# Mutating a helical minibinder against a DUF2249 domain-containing protein

The surface that the binder covered on its target, a DUF2249 domain-containing protein from Pseudomonadota, was formed by two helices and a loop. One helix displayed acidic side chains beside a methionine and a leucine, the other mixed polar residues with a proline and an isoleucine, and the loop added a pair of prolines.

Target sequence: MTTVIDGREMQPPEPMERTLEALDALAEGDDLLLLLYCQPHPLFNILRQNGYAWSDELRADGTREIRIHKL

The binder, a 79-residue minibinder, met this surface with two helices of its own.

Starting sequence: STPEEQIAETKQAVRDFIATNRLFQARLRERIAAAKREGGRGGRAEIRKLRRYARMMDNMLAEFLEQSAARLAELRRLA

Co-folded model of the target and the binder:
């Protein structure tokens, strides 16, 4: 199952807050898709330290697609 | 882009991250206060989780500030 957080219209710190809660709830085999206009470097450090893997793809419209799953 | 433009961009990123972390920590303090009012094992578990989030974000801001200071020093040499 893929949970989507569209952070493109959110104001800080809501994207990070929503993402941390979703990561704690993320089941093995499920994905979290985060949509942003920037690379969230602080998030990448959190993912690395806590056993998550991710991909970061740039859409033509400037959207960053960050797909996260449990290792 | 020029060193001057990169300096301005780096400074703006620092301001943005500091401001975001301040808001994040303020929201966590509110949630911790609510968890204290709730009480019990659920409240205590929530407080532990929120304190972990707070430490994670503070540590990352500290790392970002250190890296940014080093980058600004290099850029100022080039400007």
């Amino acid at each position: 199952m893929t949970t989507v957080i569209d952070g493109r219209e959110m104001q800080p710190p809501e994207p990070m807050e929503r993402t941390l809660e979703a990561l704690d709830a993320l089941a093995e085999g499920d994905d979290l898709l985060l949509l942003l206009y920037c690379q969230p470097h602080p998030l990448f450090n959190i993912l690395r330290q806590n056993g998550y893997a991710w991909s970061d793809e740039l859409r033509a419209d400037g959207t960053r697609e960050i797909r996260i799953h449990k290792l | 882009s020029t060193p001057e433009e990169q300096i301005a961009e780096t400074k703006q990123a620092v301001r943005d991250f500091i401001a975001t972390n301040r808001l994040f920590q303020a929201r966590l303090r509110e949630r911790i206060a609510a968890a204290k009012r709730e009480g019990g094992r659920g409240g205590r578990a929530e407080i532990r989780k929120l304190r972990r989030y707070a430490r994670m974000m503070d540590n990352m801001l500290a790392e970002f500030l250190e890296q940014s200071a080093a980058r600004l020093a290099e850029l100022r040499r080039l400007a």

Each step mutated the running best, the top-ranked design up to that point. Binding was never measured; all structures and outcomes here were computed.

## Step 1: R27H and Y53N

When the binder took on R27H and Y53N, its predicted engagement with the target was severely impaired. R27, on binder helix 1, had formed a salt bridge with target E17. Y53, on helix 2, had lain against target L20, E21 and D24 and hydrogen-bonded to D24. The variant could not be placed reliably, but losing both a positive charge and a broad ring plausibly explained the result. The starting design was retained.

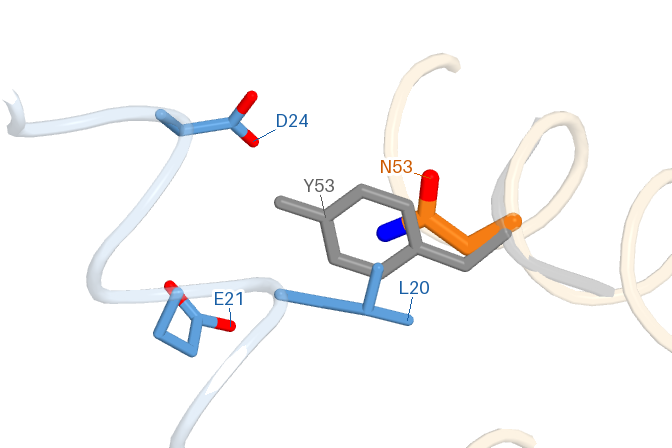
Y53N near target L20, E21 and D24, overlaid on the earlier design's pose, with the old side chain gray, the new one orange and target residues blue. The close-ups each come from a single predicted structure, whose polar contacts are dashed; the text counts only contacts that most of the models share.

## Step 2: M60E

The predicted affinity conferred by M60E exceeded that of the running best. On helix 2, glutamate kept the methionine's contacts with target P42, N45 and I46 and added a hydrogen bond to N45, suggesting that this partly polar patch suited a polar tip. Binder Y53 also gained a hydrogen bond to the backbone of target L20. M60E was carried forward.

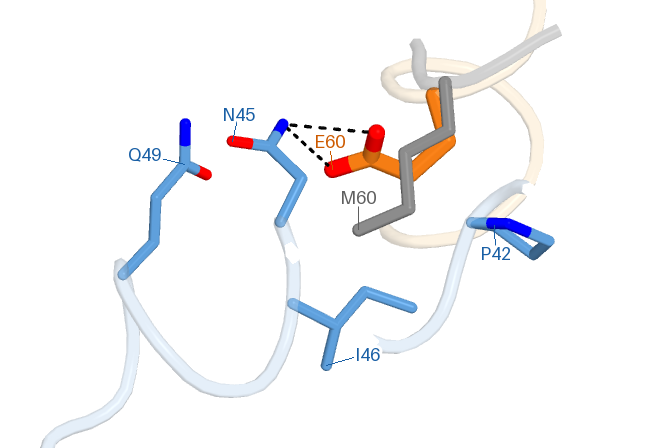
M60E beside target P42, N45, I46 and Q49.

## Step 3: R27Y and R31N

With R27Y and R31N in place, the binder was predicted to underperform the running best by a wide margin. Both helix 1 arginines had formed salt bridges with target E17, and R31 with E21 as well. No dependable pose emerged. Neutral replacements probably complemented this acidic patch poorly, although their separate costs were unknown. Both were discarded.

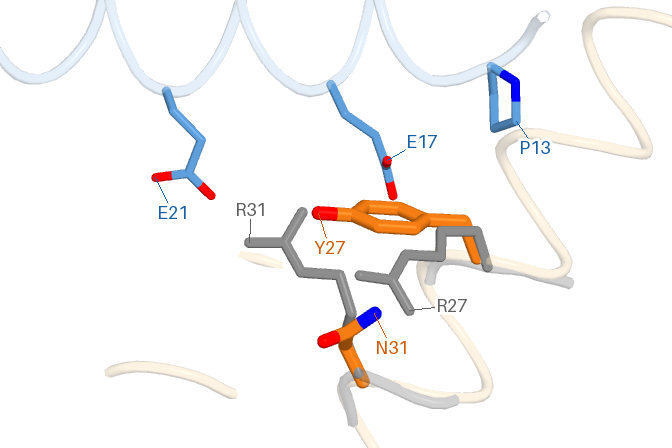
R27Y and R31N near target P13, E17 and E21, overlaid on the earlier design's pose.

## Step 4: Y53W and E63S

Once mutated by Y53W and E63S, the binder was expected to bind much more strongly. Tryptophan covered target L20, E21 and D24, and its larger ring may have outweighed the loss of the tyrosine's hydrogen bonds. Farther along helix 2, E63 had only grazed target N45 and Q49, and serine made no lasting contact. Binder M56 also reached target L20, and an unfavorable approach of binder E46 to target E21 disappeared. Neither mutation was tested alone, and both were kept.

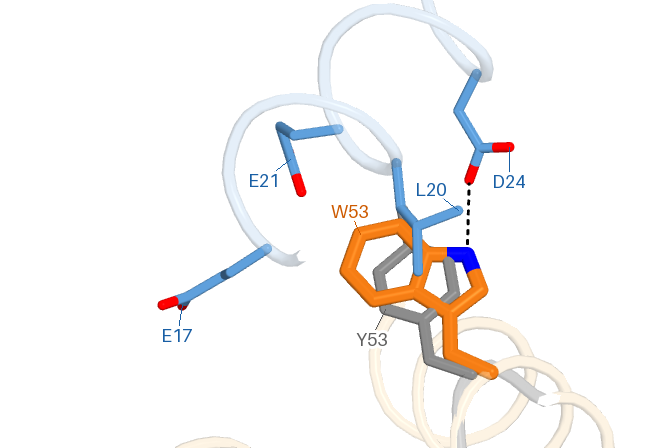
Y53W beside target E17, L20, E21 and D24.

## Step 5: T20L, L23W and K49H

Taking on T20L, L23W and K49H greatly impaired the binder's modelled engagement. On helix 1, T20 had brushed target P12, and L23 had rested against P12 and P13. On helix 2, K49 had formed a salt bridge with target E21. Larger side chains may have crowded the proline loop, but without a trustworthy pose the cause remained uncertain. None was kept.

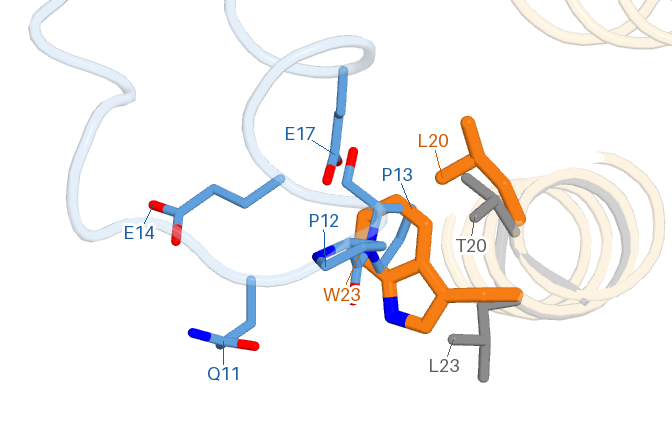
L23W and T20L near target Q11, P12, P13, E14 and E17, overlaid on the earlier design's pose.

## Step 6: F24V

The computed affinity with F24V trailed far behind that of the running best. From helix 1, the phenylalanine had spanned target P13, M16, E17 and L20, whereas valine reached only P13 and M16. Binder M56 also lost target L20. New contacts with target P42, I46 and Q49 evidently did not compensate for the ring's reach across the hydrophobic patch. F24 stayed.

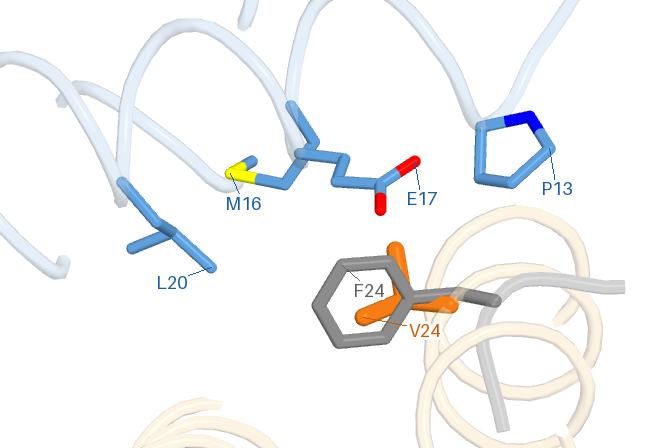
F24V beside target P13, M16, E17 and L20.

## Step 7: F17S, E60G and S63E

Carrying F17S, E60G and S63E, the binder was predicted to outbind the running best. On helix 1, serine touched target P42, as F17 had. G60 gave up contact with target I46 but hydrogen-bonded to N45 through its backbone. The restored E63 now lay against target N45, formed a salt bridge with R48 and hydrogen-bonded to Q49, while binder F64 gained contact with P42.

Removing the side chain at position 60 may have let helix 2 settle closer, which would explain why E63 did more than before. Credit could not be divided, and all three were carried forward.

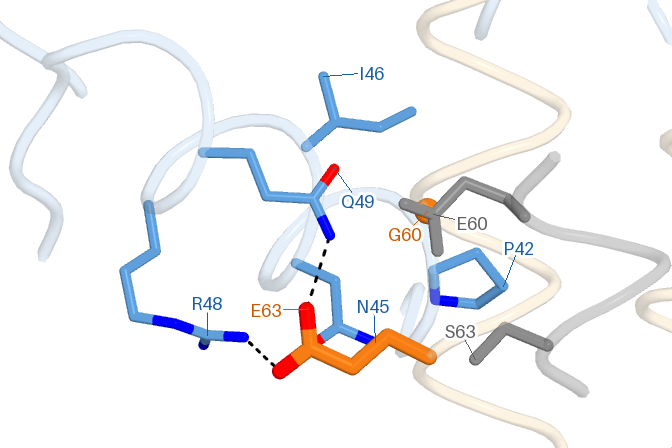
E60G and S63E beside target P42, N45, I46, R48 and Q49.

## Step 8: F64W

Mutated by F64W, the binder was expected to bind about as strongly as before. Either ring on helix 2 lay against target H41 and P42, so the extra bulk apparently added little. F64 stayed.

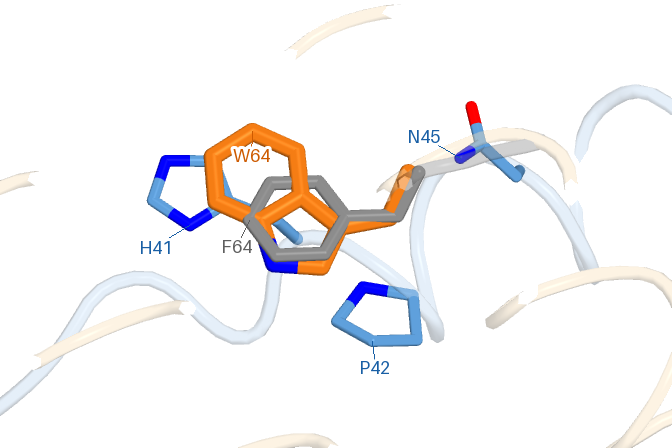
F64W beside target H41, P42 and N45.

## Step 9: L23V, E63N and F64E

When the binder acquired L23V, E63N and F64E, its predicted engagement was sharply impaired. Valine kept target P13 but lost P12. N63 still hydrogen-bonded to target Q49 but lost the R48 salt bridge and the N45 contact, and E64 only skimmed the surface that phenylalanine had covered. Any of these losses could have contributed, and the set was rejected.

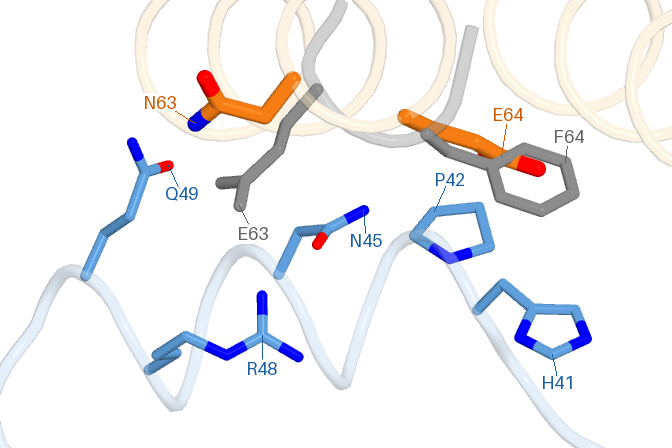
E63N and F64E beside target H41, P42, N45, R48 and Q49.

## Step 10: K49T and M56H

The modelled affinity conferred by K49T and M56H roughly equalled that of the running best. Threonine lost the salt bridge to target E21, as did binder R31. On helix 2, histidine kept the methionine's contact with target I46 but not N50. The bridges to E21 thus seemed dispensable in this setting. The running best was unchanged.

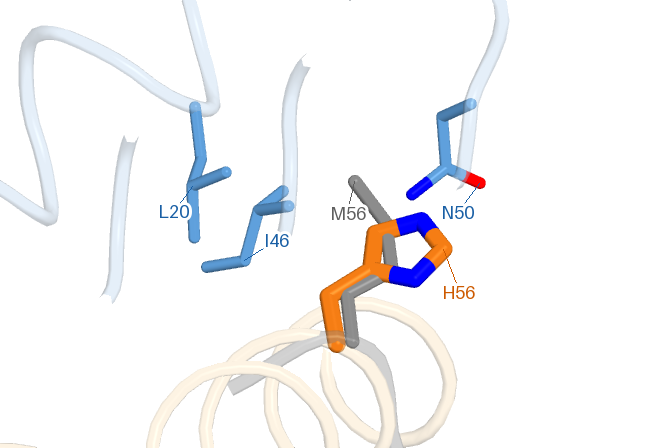
M56H beside target L20, I46 and N50.

## Step 11: M56L, F64W and Q67F

With M56L, F64W and Q67F in place, the binder approximately matched the running best in prediction. Leucine still met target I46, and tryptophan H41 and P42. Farther along helix 2, F67 lost the glutamine's hydrogen bond to target N45 and found no stable partner. New contacts from binder M57 to target I46 and binder L61 to target P42 may have offset this. None was adopted.

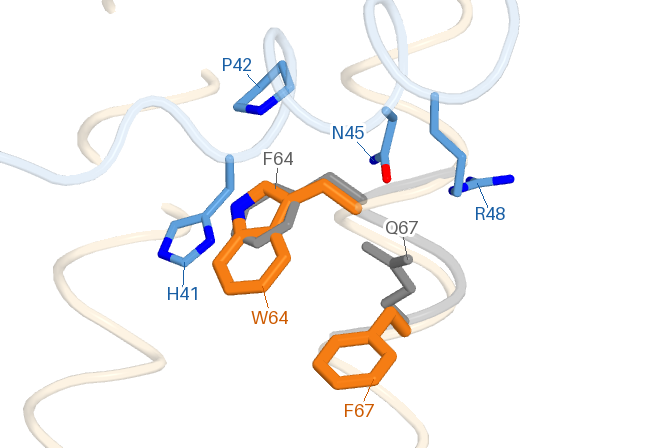
F64W and Q67F beside target H41, P42, N45 and R48.

## Step 12: M56H, N59K and F64Q

After mutation by M56H, N59K and F64Q, the binder was expected to bind less strongly. Yet H56 hydrogen-bonded to target N50, nearby K59 did so to Q49, and Q64 still met H41 and P42. The contacts therefore offered little explanation, although losing the aromatic ring at position 64, or binder M57's contact with target L20, may have mattered. The set was dropped.

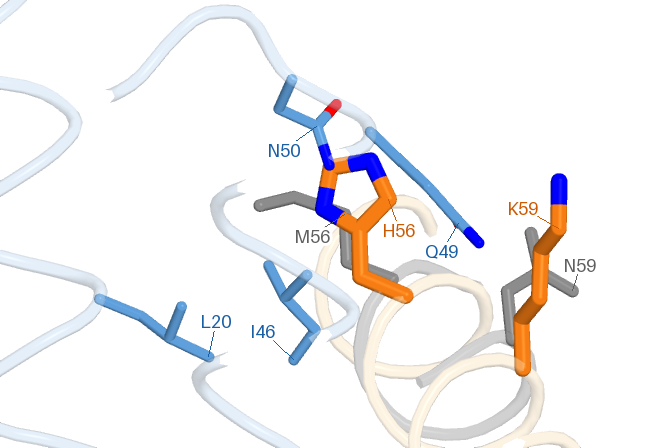
M56H and N59K beside target L20, I46, Q49 and N50.

## Step 13: L61I

Taking on L61I left predicted engagement essentially preserved. On helix 2, isoleucine sat more fully against target P42 than leucine had, but binder F64 lost that proline and M57 lost target L20. The changes apparently cancelled, and L61 stayed.

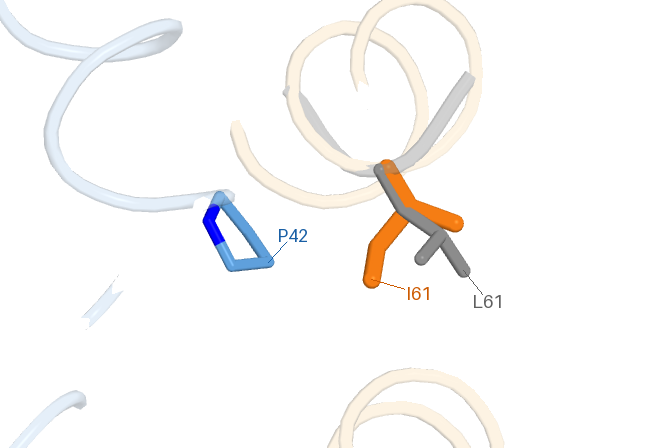
L61I beside target P42.

## Step 14: N59L

The computed affinity with N59L was about equal to that of the running best. Both side chains merely brushed target Q49, suggesting an edge position where leucine had little to bury. N59 was retained.

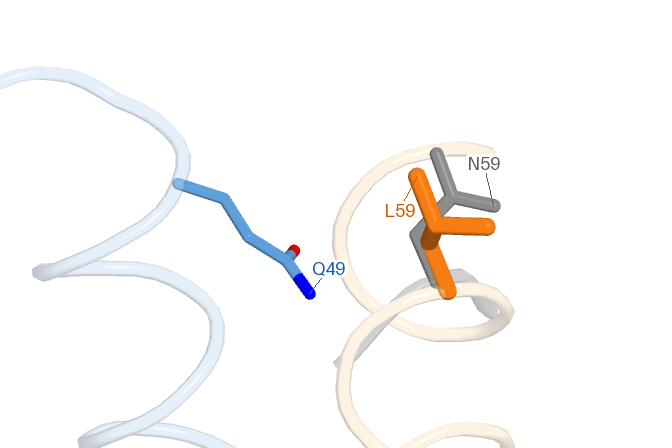
N59L beside target Q49.

## Step 15: G60L

With G60L in place, the binder was predicted to fall far short of the running best. Leucine touched target P42, N45 and I46, but the backbone hydrogen bond to N45 vanished. Binder S17 lost target P42, and target D24 lost its salt bridge with binder R52 and its hydrogen bond with W53. Such scattered losses suggested that the added bulk shifted the binder. G60 stayed.

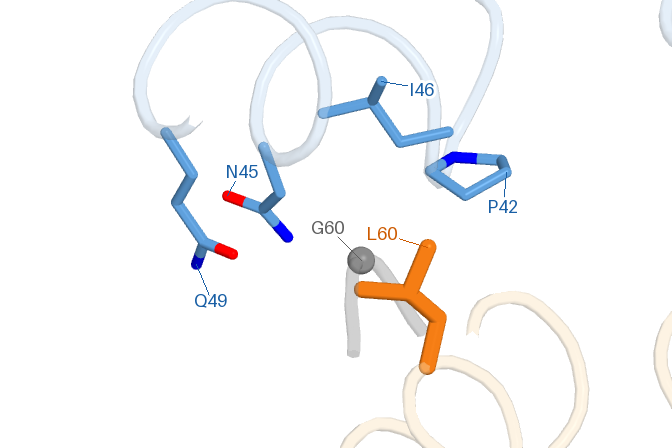
G60L beside target P42, N45, I46 and Q49.

## Step 16: N59S

Mutated by N59S, the binder was expected to bind about as strongly as the running best. Serine hydrogen-bonded to target Q49, which asparagine had scarcely reached, but a bond at the rim probably gained little over bonding to water. It was not adopted.

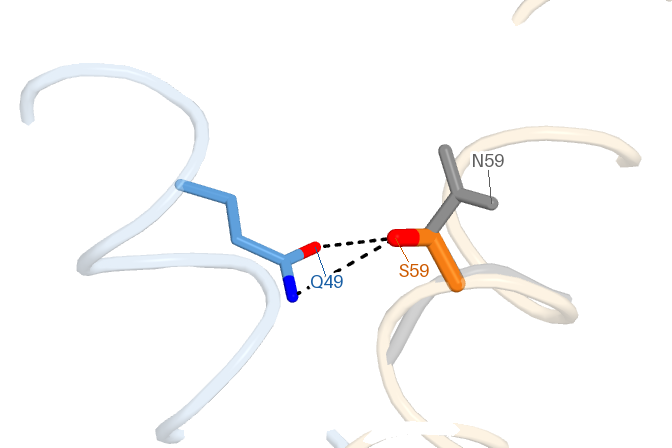
N59S beside target Q49.

## The design with F17S, Y53W and M60G

The best design overall came from step 7. It ranked far above the start, and its interface was predicted with confidence. Because position 63 had returned to glutamate, its net mutations were F17S, Y53W and M60G.

Final sequence: STPEEQIAETKQAVRDSIATNRLFQARLRERIAAAKREGGRGGRAEIRKLRRWARMMDNGLAEFLEQSAARLAELRRLA

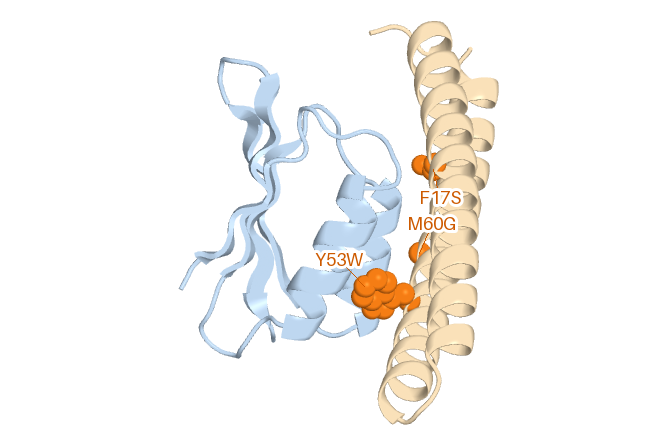
The final complex, with the target pale blue, the binder pale orange and side chains that differ from the start as orange spheres.

Against this target, the predictions favored large aromatic residues, binder F24 and W53, over the hydrophobic patch around target L20. They also favored positive charges facing the neighboring acids, notably binder R27 and R31 at target E17, with R52 opposite D24. At the other target helix, the preferred combination was binder G60 against N45, E63 within reach of R48 and Q49, and an aromatic ring at position 64 over H41 and P42.

Binder positions 49, 56, 59, 61 and 67 accepted some substitutions with little predicted change. The clearest changes to avoid were shrinking F24 and placing a bulky hydrophobic residue at position 60. On the evidence of combined mutations only, the predictions also disfavored removing the arginines at 27 and 31, resizing L23 beside the proline loop, and making position 64 polar.